# Fitting a minibinder to a RelE/ParE family toxin

How can a small protein grip a surface where positively charged arginines lie beside greasy leucines, a tryptophan and exposed loop backbone? That is the problem posed by this site on a type II toxin-antitoxin system RelE/ParE family toxin from Verrucomicrobiae.

Target sequence: MTVEFLDEARWELEEAALWYESREPGLGQRFAREVARVVERIAAHPLLWRERPGGWRRVNCPVFPYQVAYFIRDETIYIAAVAHSHRRPGYWAPRMRP

Starting binder, 65 residues: MDKELKERLYIFYDAFQEVFDEFDENHKSFISASGSGSGSGSKSFKIMSEFFKSFESFMEKVDEQ

Predicted structure:
Amino acid sequence: MTVEFLDEARWELEEAALWYESREPGLGQRFAREVARVVERIAAHPLLWRERPGGWRRVNCPVFPYQVAYFIRDETIYIAAVAHSHRRPGYWAPRMRP
Amino acid sequence: MDKELKERLYIFYDAFQEVFDEFDENHKSFISASGSGSGSGSKSFKIMSEFFKSFESFMEKVDEQ
Repeated sequence: MTVEFLDEARWELEEAALWYESREPGLGQRFAREVARVVERIAAHPLLWRERPGGWRRVNCPVFPYQVAYFIRDETIYIAAVAHSHRRPGYWAPRMRP
Repeated sequence: MDKELKERLYIFYDAFQEVFDEFDENHKSFISASGSGSGSGSKSFKIMSEFFKSFESFMEKVDEQ
């Protein structure tokens, strides 16, 4: 199954990584690496995390206060959001429209 | 692994995820309302979060089999 980032999710990843890098050299890279590992876990276990009302699934990052939201459509995994844990769950739902 | 056991683990894990989501949402609401972030609610959340992480890792291994 292939993985694609929605534009909004890619933007969220990049902005958060830049913010962390501005706080401490190398921190943004560690954040991006952690997200990449979560995406690898999703790609290896696409159905393991429960599907929520609205049709999306999520995985918590183990260290950073972020979640990776995704959905599966036509045998493709779409990363819908790289969301700070304090954001309202499901705010990415409008992004899931065809 | 026994196929029946594996199936029962998925059922239990799905139920646990629902309970943990509810617990996590209540914790966020509590922190926002209190503003203090007192230790007692935080301790329960930390314990449950660590257990969830362990169960999640275990289920990833189950899913590989």

All complexes here are computer models, so every binding outcome is a prediction rather than a measurement. Each trial makes substitutions in the reference, meaning the best binder so far, and is compared with it.

## Y10->M and Q17->V

In binder helix 1, Y10 rests against target L48, while Q17 lies along target R50 and hydrogen-bonds to its backbone. Would Y10->M with Q17->V make a stronger or weaker candidate?

Weaker, the prediction says, and the reference stays. No reliable pose emerges. Valine's side chain cannot supply glutamine's hydrogen bond, but either substitution could be responsible.

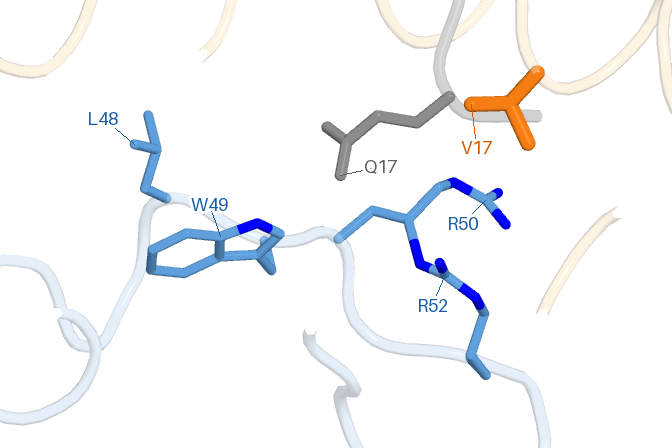
Q17->V overlaid on the earlier pose, with the old side chain gray, the new one orange, and target L48, W49, R50 and R52 blue. The close-ups each come from a single predicted structure, whose polar contacts are dashed; the description keeps to bonds found in a majority of the models.

## F20->V and D63->Y

F20 in binder helix 1 grazes target N60; D63 in helix 2 hydrogen-bonds to target H45. Does the binder hold more tightly with F20->V and D63->Y?

No, predicted binding is weaker, and the pair is dropped. The binder's placement is uncertain, though bulky tyrosine may disrupt the close polar pairing with histidine.

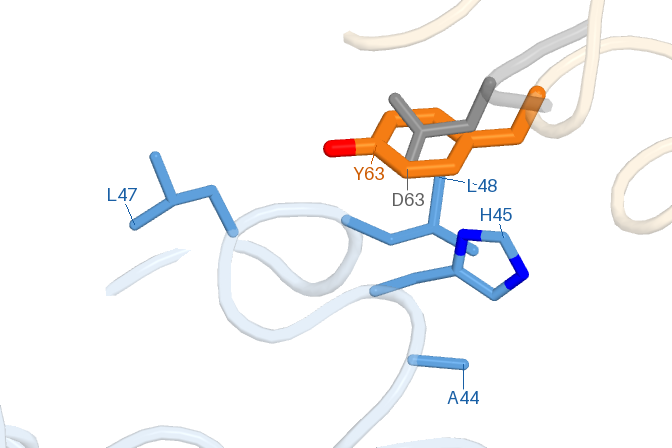
D63->Y beside target A44, H45, L47 and L48.

## E64->S

Near the end of binder helix 2, E64 leans on target H45. What is your call on E64->S: keep, cut or indifferent?

Keep: modeled binding improves, making this the reference. Serine only brushes H45, while elsewhere binder E18 gains a salt bridge to target R50. A long acid seems unnecessary here, though the local contacts do not explain the gain.

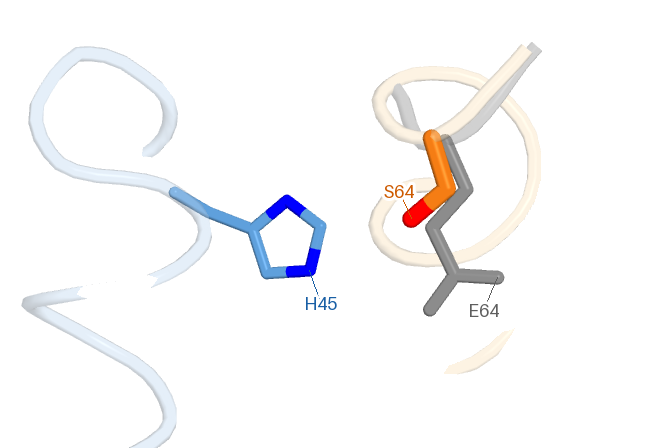
E64->S beside target H45.

## F30->W

F30 in binder helix 1 has no lasting contact with the target. Which way, if any, does F30->W move binding?

Neither way appreciably, by prediction, so F30 stays. Binder D24 gains a salt bridge to target R58, but tryptophan itself finds no steady partner, probably because it lies away from the interface.

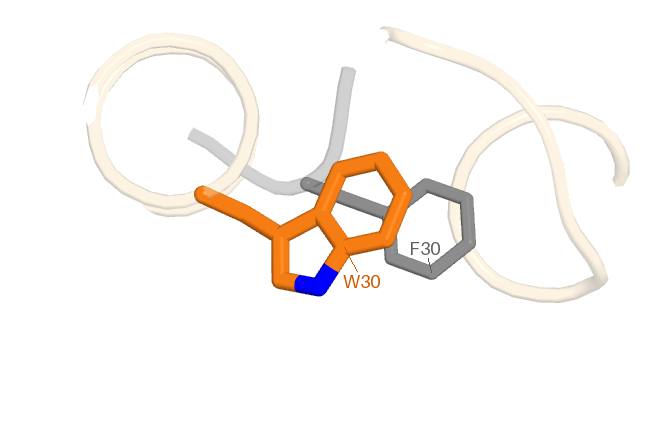
F30->W, with no target residue near enough to draw.

## K28->T and E60->D

K28 in binder helix 1 hydrogen-bonds to the backbone of target S85. E60 in helix 2 forms a salt bridge with target R41 and nestles against H45, L48 and W49. Are K28->T and E60->D bad news?

Yes, predicted binding is far worse, with no dependable pose, and both are discarded. Aspartate preserves the charge, but both replacements are shorter, so lost reach is a plausible cause.

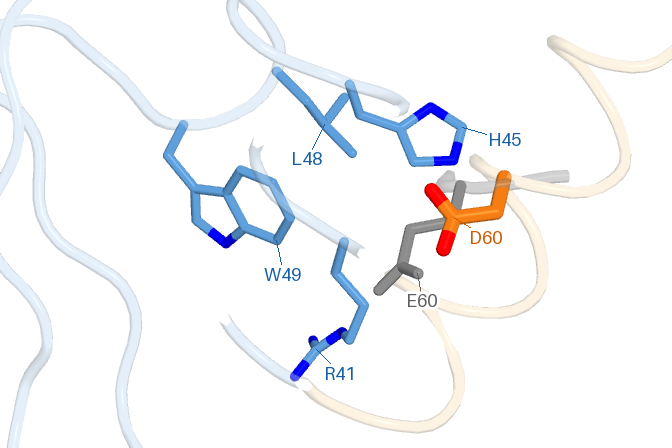
E60->D overlaid on the earlier pose, with target R41, H45, L48 and W49.

## E18->R and E60->P

E18 in binder helix 1 pairs with target R50, and binder E60 with target R41. Can a variant with E18->R and E60->P out-bind the reference?

No, it is predicted to fall far short and is set aside. Its pose is unresolved, but chemistry suggests two liabilities: arginine may repel R50, and proline may distort helix 2.

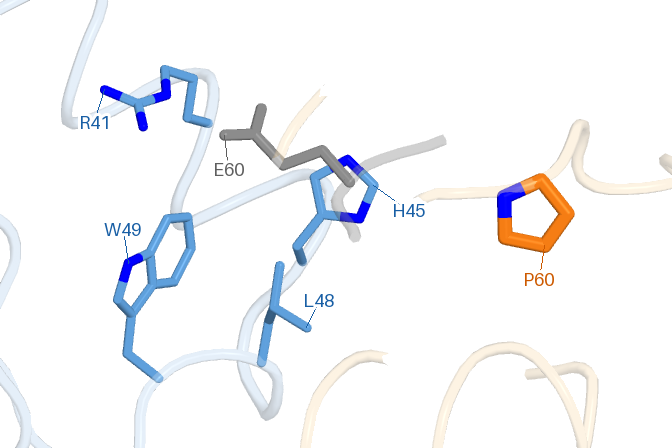
E60->P on the earlier pose, among target R41, H45, L48 and W49.

## E60->G and D63->N

Binder E60 and D63 both touch target H45, with E60 also reaching R41, L48 and W49. Would E60->G with D63->N strengthen or weaken the candidate?

It looks far weaker in the model, so the reference stands. No trustworthy contacts are available. Glycine removes side-chain packing and tends to loosen helices, although neutralizing D63 could also contribute.

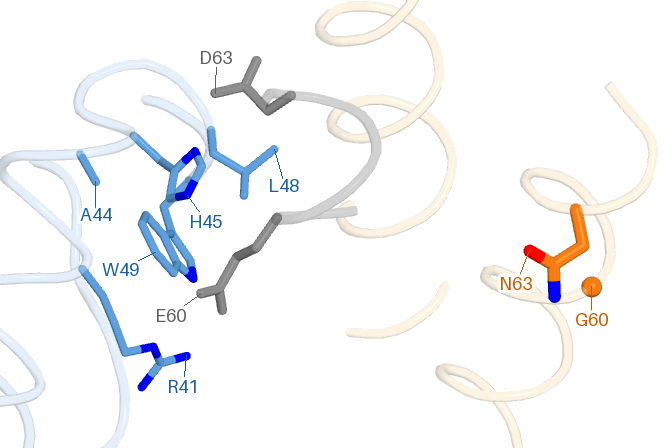
E60->G and D63->N on the earlier pose, with target R41, A44, H45, L48 and W49.

## Y13->W and F52->Y

Y13 in binder helix 1 sits against target L48; F52 in helix 2 has no consistent target partner. Do Y13->W and F52->Y tighten binding?

Yes, predicted binding is far tighter, and both enter the reference. W13 still covers L48 and adds a hydrogen bond to its backbone, while Y52 lightly touches target W49 and N60. Tryptophan's broad ring and NH donor plausibly suit a leucine with accessible backbone, but the credit belongs to the pair.

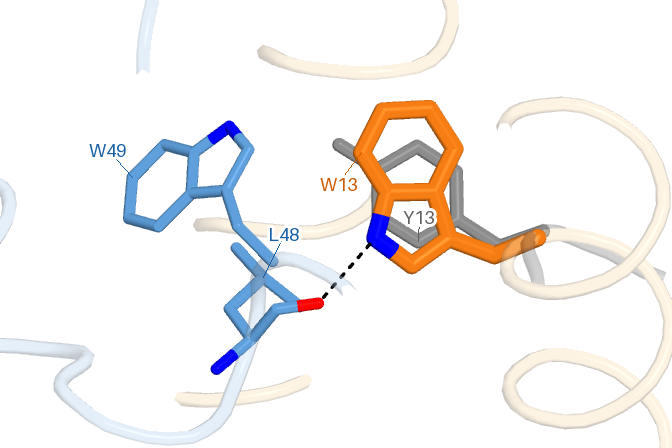
Y13->W beside target L48 and W49.

## Q17->A and K53->E

Binder Q17 hydrogen-bonds to the backbone of target R50, and K53 in helix 2 to that of target P62. Should Q17->A with K53->E be kept, cut or shrugged off?

Cut: computed binding worsens sharply, leaving no credible pose. Neither new side chain normally donates a hydrogen bond, which may matter. Adding an acid evidently guarantees nothing, even at an arginine-rich site.

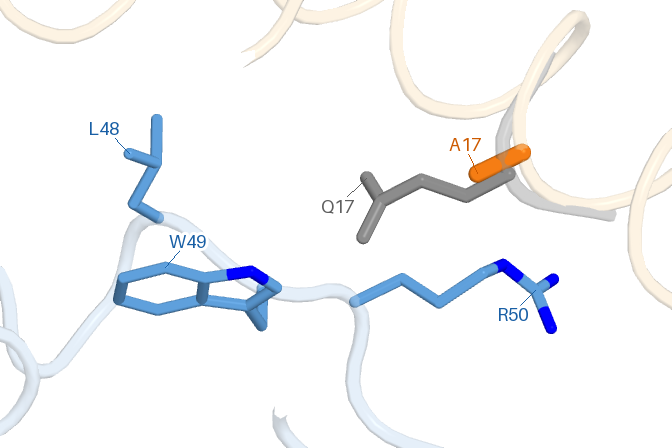
Q17->A on the earlier pose, with target L48, W49 and R50.

## Y52->I and E56->V

In binder helix 2, Y52 skims target W49 and N60. Binder E56 forms a salt bridge with target R41 and both hydrogen-bonds to and presses against W49. In which direction do Y52->I and E56->V take binding?

Steeply downward, by prediction, and neither is retained. The pose is uncertain. Valine cannot reproduce glutamate's polar bonds, and two beta-branched residues may also destabilize the helix.

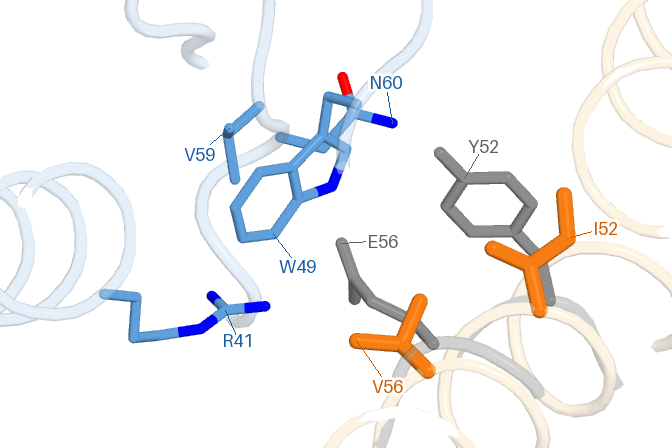
E56->V and Y52->I on the earlier pose, with target R41, W49, V59 and N60.

## Y10->E and Y52->L

Binder Y10 lies against target L48, and binder Y52 just reaches target W49 and N60. Do Y10->E and Y52->L spell trouble?

Yes, expected binding drops greatly, so both tyrosines stay. No clear pose shows why. Glutamate is probably a poor neighbor for a greasy leucine, and losing the ring at binder position 52 may add to the cost.

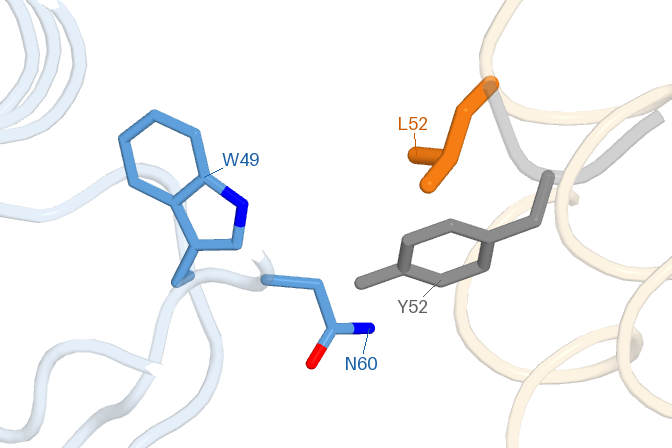
Y52->L on the earlier pose, with target W49 and N60.

## D14->Y and E60->I

In the current reference, D14 of helix 1 forms a salt bridge with target R50. Binder E60 pairs with target R41 and touches H45 and L48. Can D14->Y with E60->I beat the reference?

No, the prediction is roughly a tie, and the reference is unchanged. Y14 hydrogen-bonds to target R57 and the L47 backbone, and lies against L48 and R50. I60 contacts target R41, H45 and L48, while binder E18 and E56 lose their salt bridges. Isoleucine's bulk may partly replace glutamate, or one substitution may offset the other.

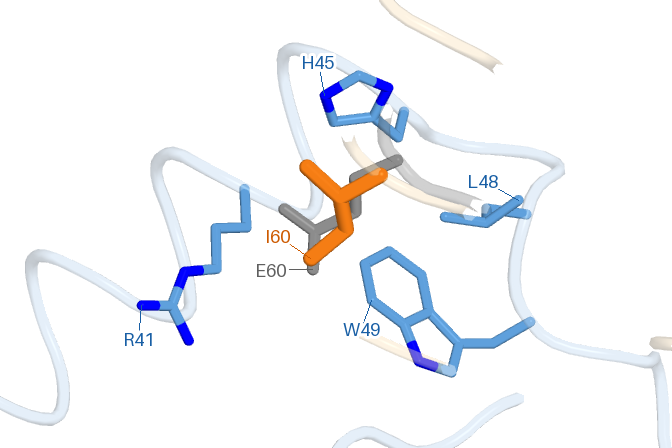
E60->I among target R41, H45, L48 and W49.

## D14->Y and S38->D

Binder D14 still pairs with target R50, while S38, in the binder's loop, makes no persistent target contact. Would D14->Y with S38->D be a stronger or weaker candidate?

Stronger, the model suggests, and it becomes the reference. Y14 hydrogen-bonds to the backbone of target L47 and rests on R50, and binder Q17 gains a bond to the backbone of target L48. Meanwhile binder E18 loses its salt bridge, K53 its bond to target P62, and M59 its contact with target L48.

Because D38 finds no steady partner, tyrosine's fit against the target loop is the likelier cause, though the added charge could help from a distance.

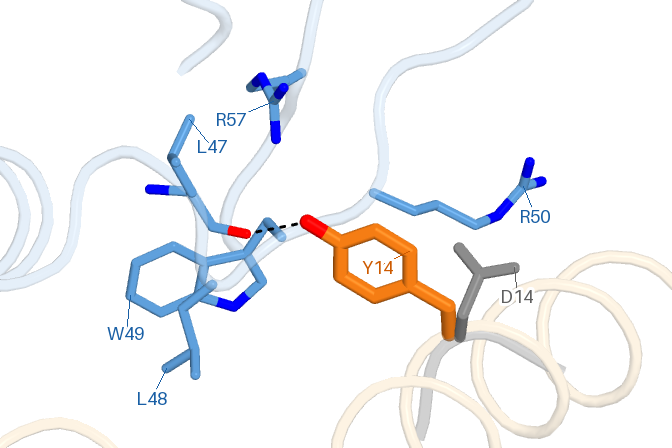
D14->Y beside target L47, L48, W49, R50 and R57.

## E18->A

Binder E18 now lies against target R50 without a salt bridge. Does E18->A give a tighter hold?

No, predicted binding is essentially unchanged, and E18 stays. Alanine still touches R50, although binder W13 loses its packing against target L48. The charge at binder position 18 therefore appears dispensable in this setting.

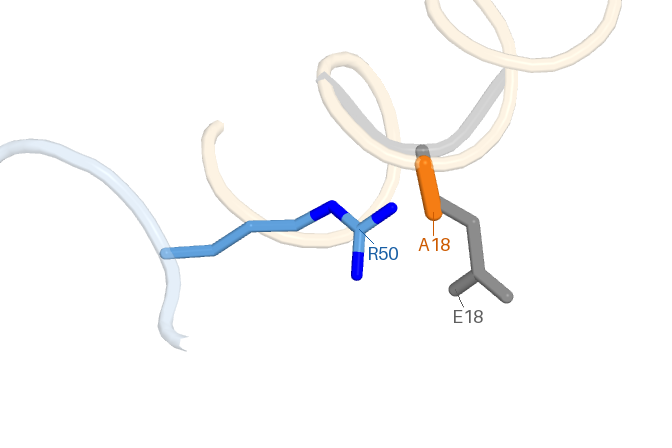
E18->A beside target R50.

## E56->K

Binder E56 links target R41 and W49 through a salt bridge and a hydrogen bond. Is E56->K one to keep, one to cut, or immaterial?

One to cut: modeled binding is far worse, and the binder has no convincing placement. This substitution stands alone, so the loss traces to position 56. Lysine probably repels R41 and cannot accept a hydrogen bond from W49.

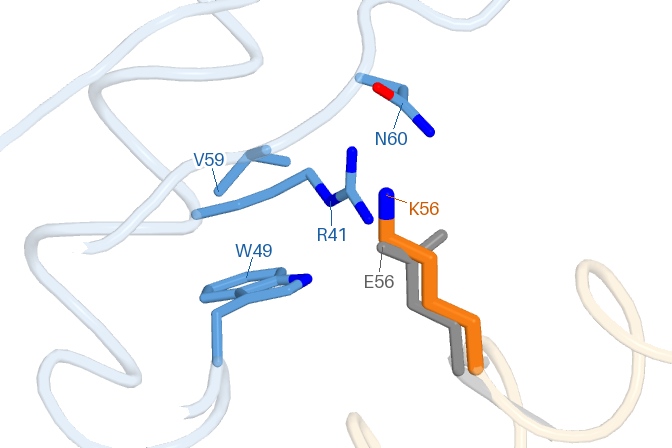
E56->K on the earlier pose, with target R41, W49, V59 and N60.

## E56->D and E60->A

Binder E56 and E60 share target R41 as a salt-bridge partner. Where do E56->D and E60->A send binding?

Far downward in the prediction, without a reliable pose, so both glutamates remain. Aspartate may be too short to span target R41 and W49, and alanine too small to cover H45 and L48. Their separate costs are unknown.

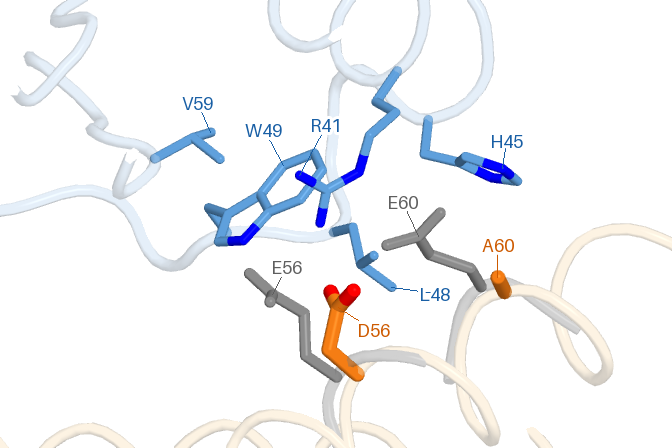
E56->D and E60->A on the earlier pose, with target R41, H45, L48, W49 and V59.

## The resulting design

The best design carries Y13->W, D14->Y, S38->D, F52->Y and E64->S. It is predicted to bind far better than the start, with a confidently modeled interface.

Final sequence: MDKELKERLYIFWYAFQEVFDEFDENHKSFISASGSGDGSGSKSFKIMSEFYKSFESFMEKVDSQ

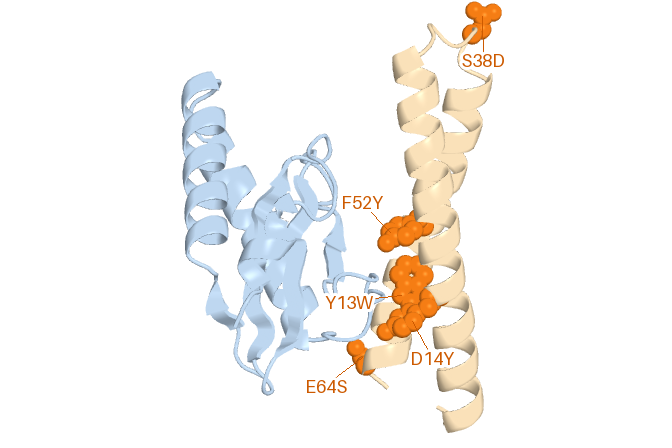
The final complex, with the target pale blue, the binder pale orange, and side chains that differ from the start as orange spheres.

## What this target wants

On binder helix 1, the predictions favor aromatics and hydrogen-bonding groups facing the target's L47 to R50 loop. Binder Y10 and W13 cover target L48, while W13, Y14 and Q17 bond to the loop's backbone. Binder D21, never varied, supplies an acid for target R50, R52 and R58, and binder K28 reaches the backbone of target S85.

On helix 2, they favor glutamate at 56 for target R41 and W49, a substantial side chain at 60, probably best glutamate, and D63 against target H45. Tyrosine at binder position 52 and a small serine at 64 are also favored, whereas 18 tolerates alanine and 30 tryptophan.

The clearest thing to avoid is lysine at 56. Paired substitutions also argue, less directly, against short side chains or proline at 60, shortening E56, stripping the amide from 17, and removing the rings at 10 and 52.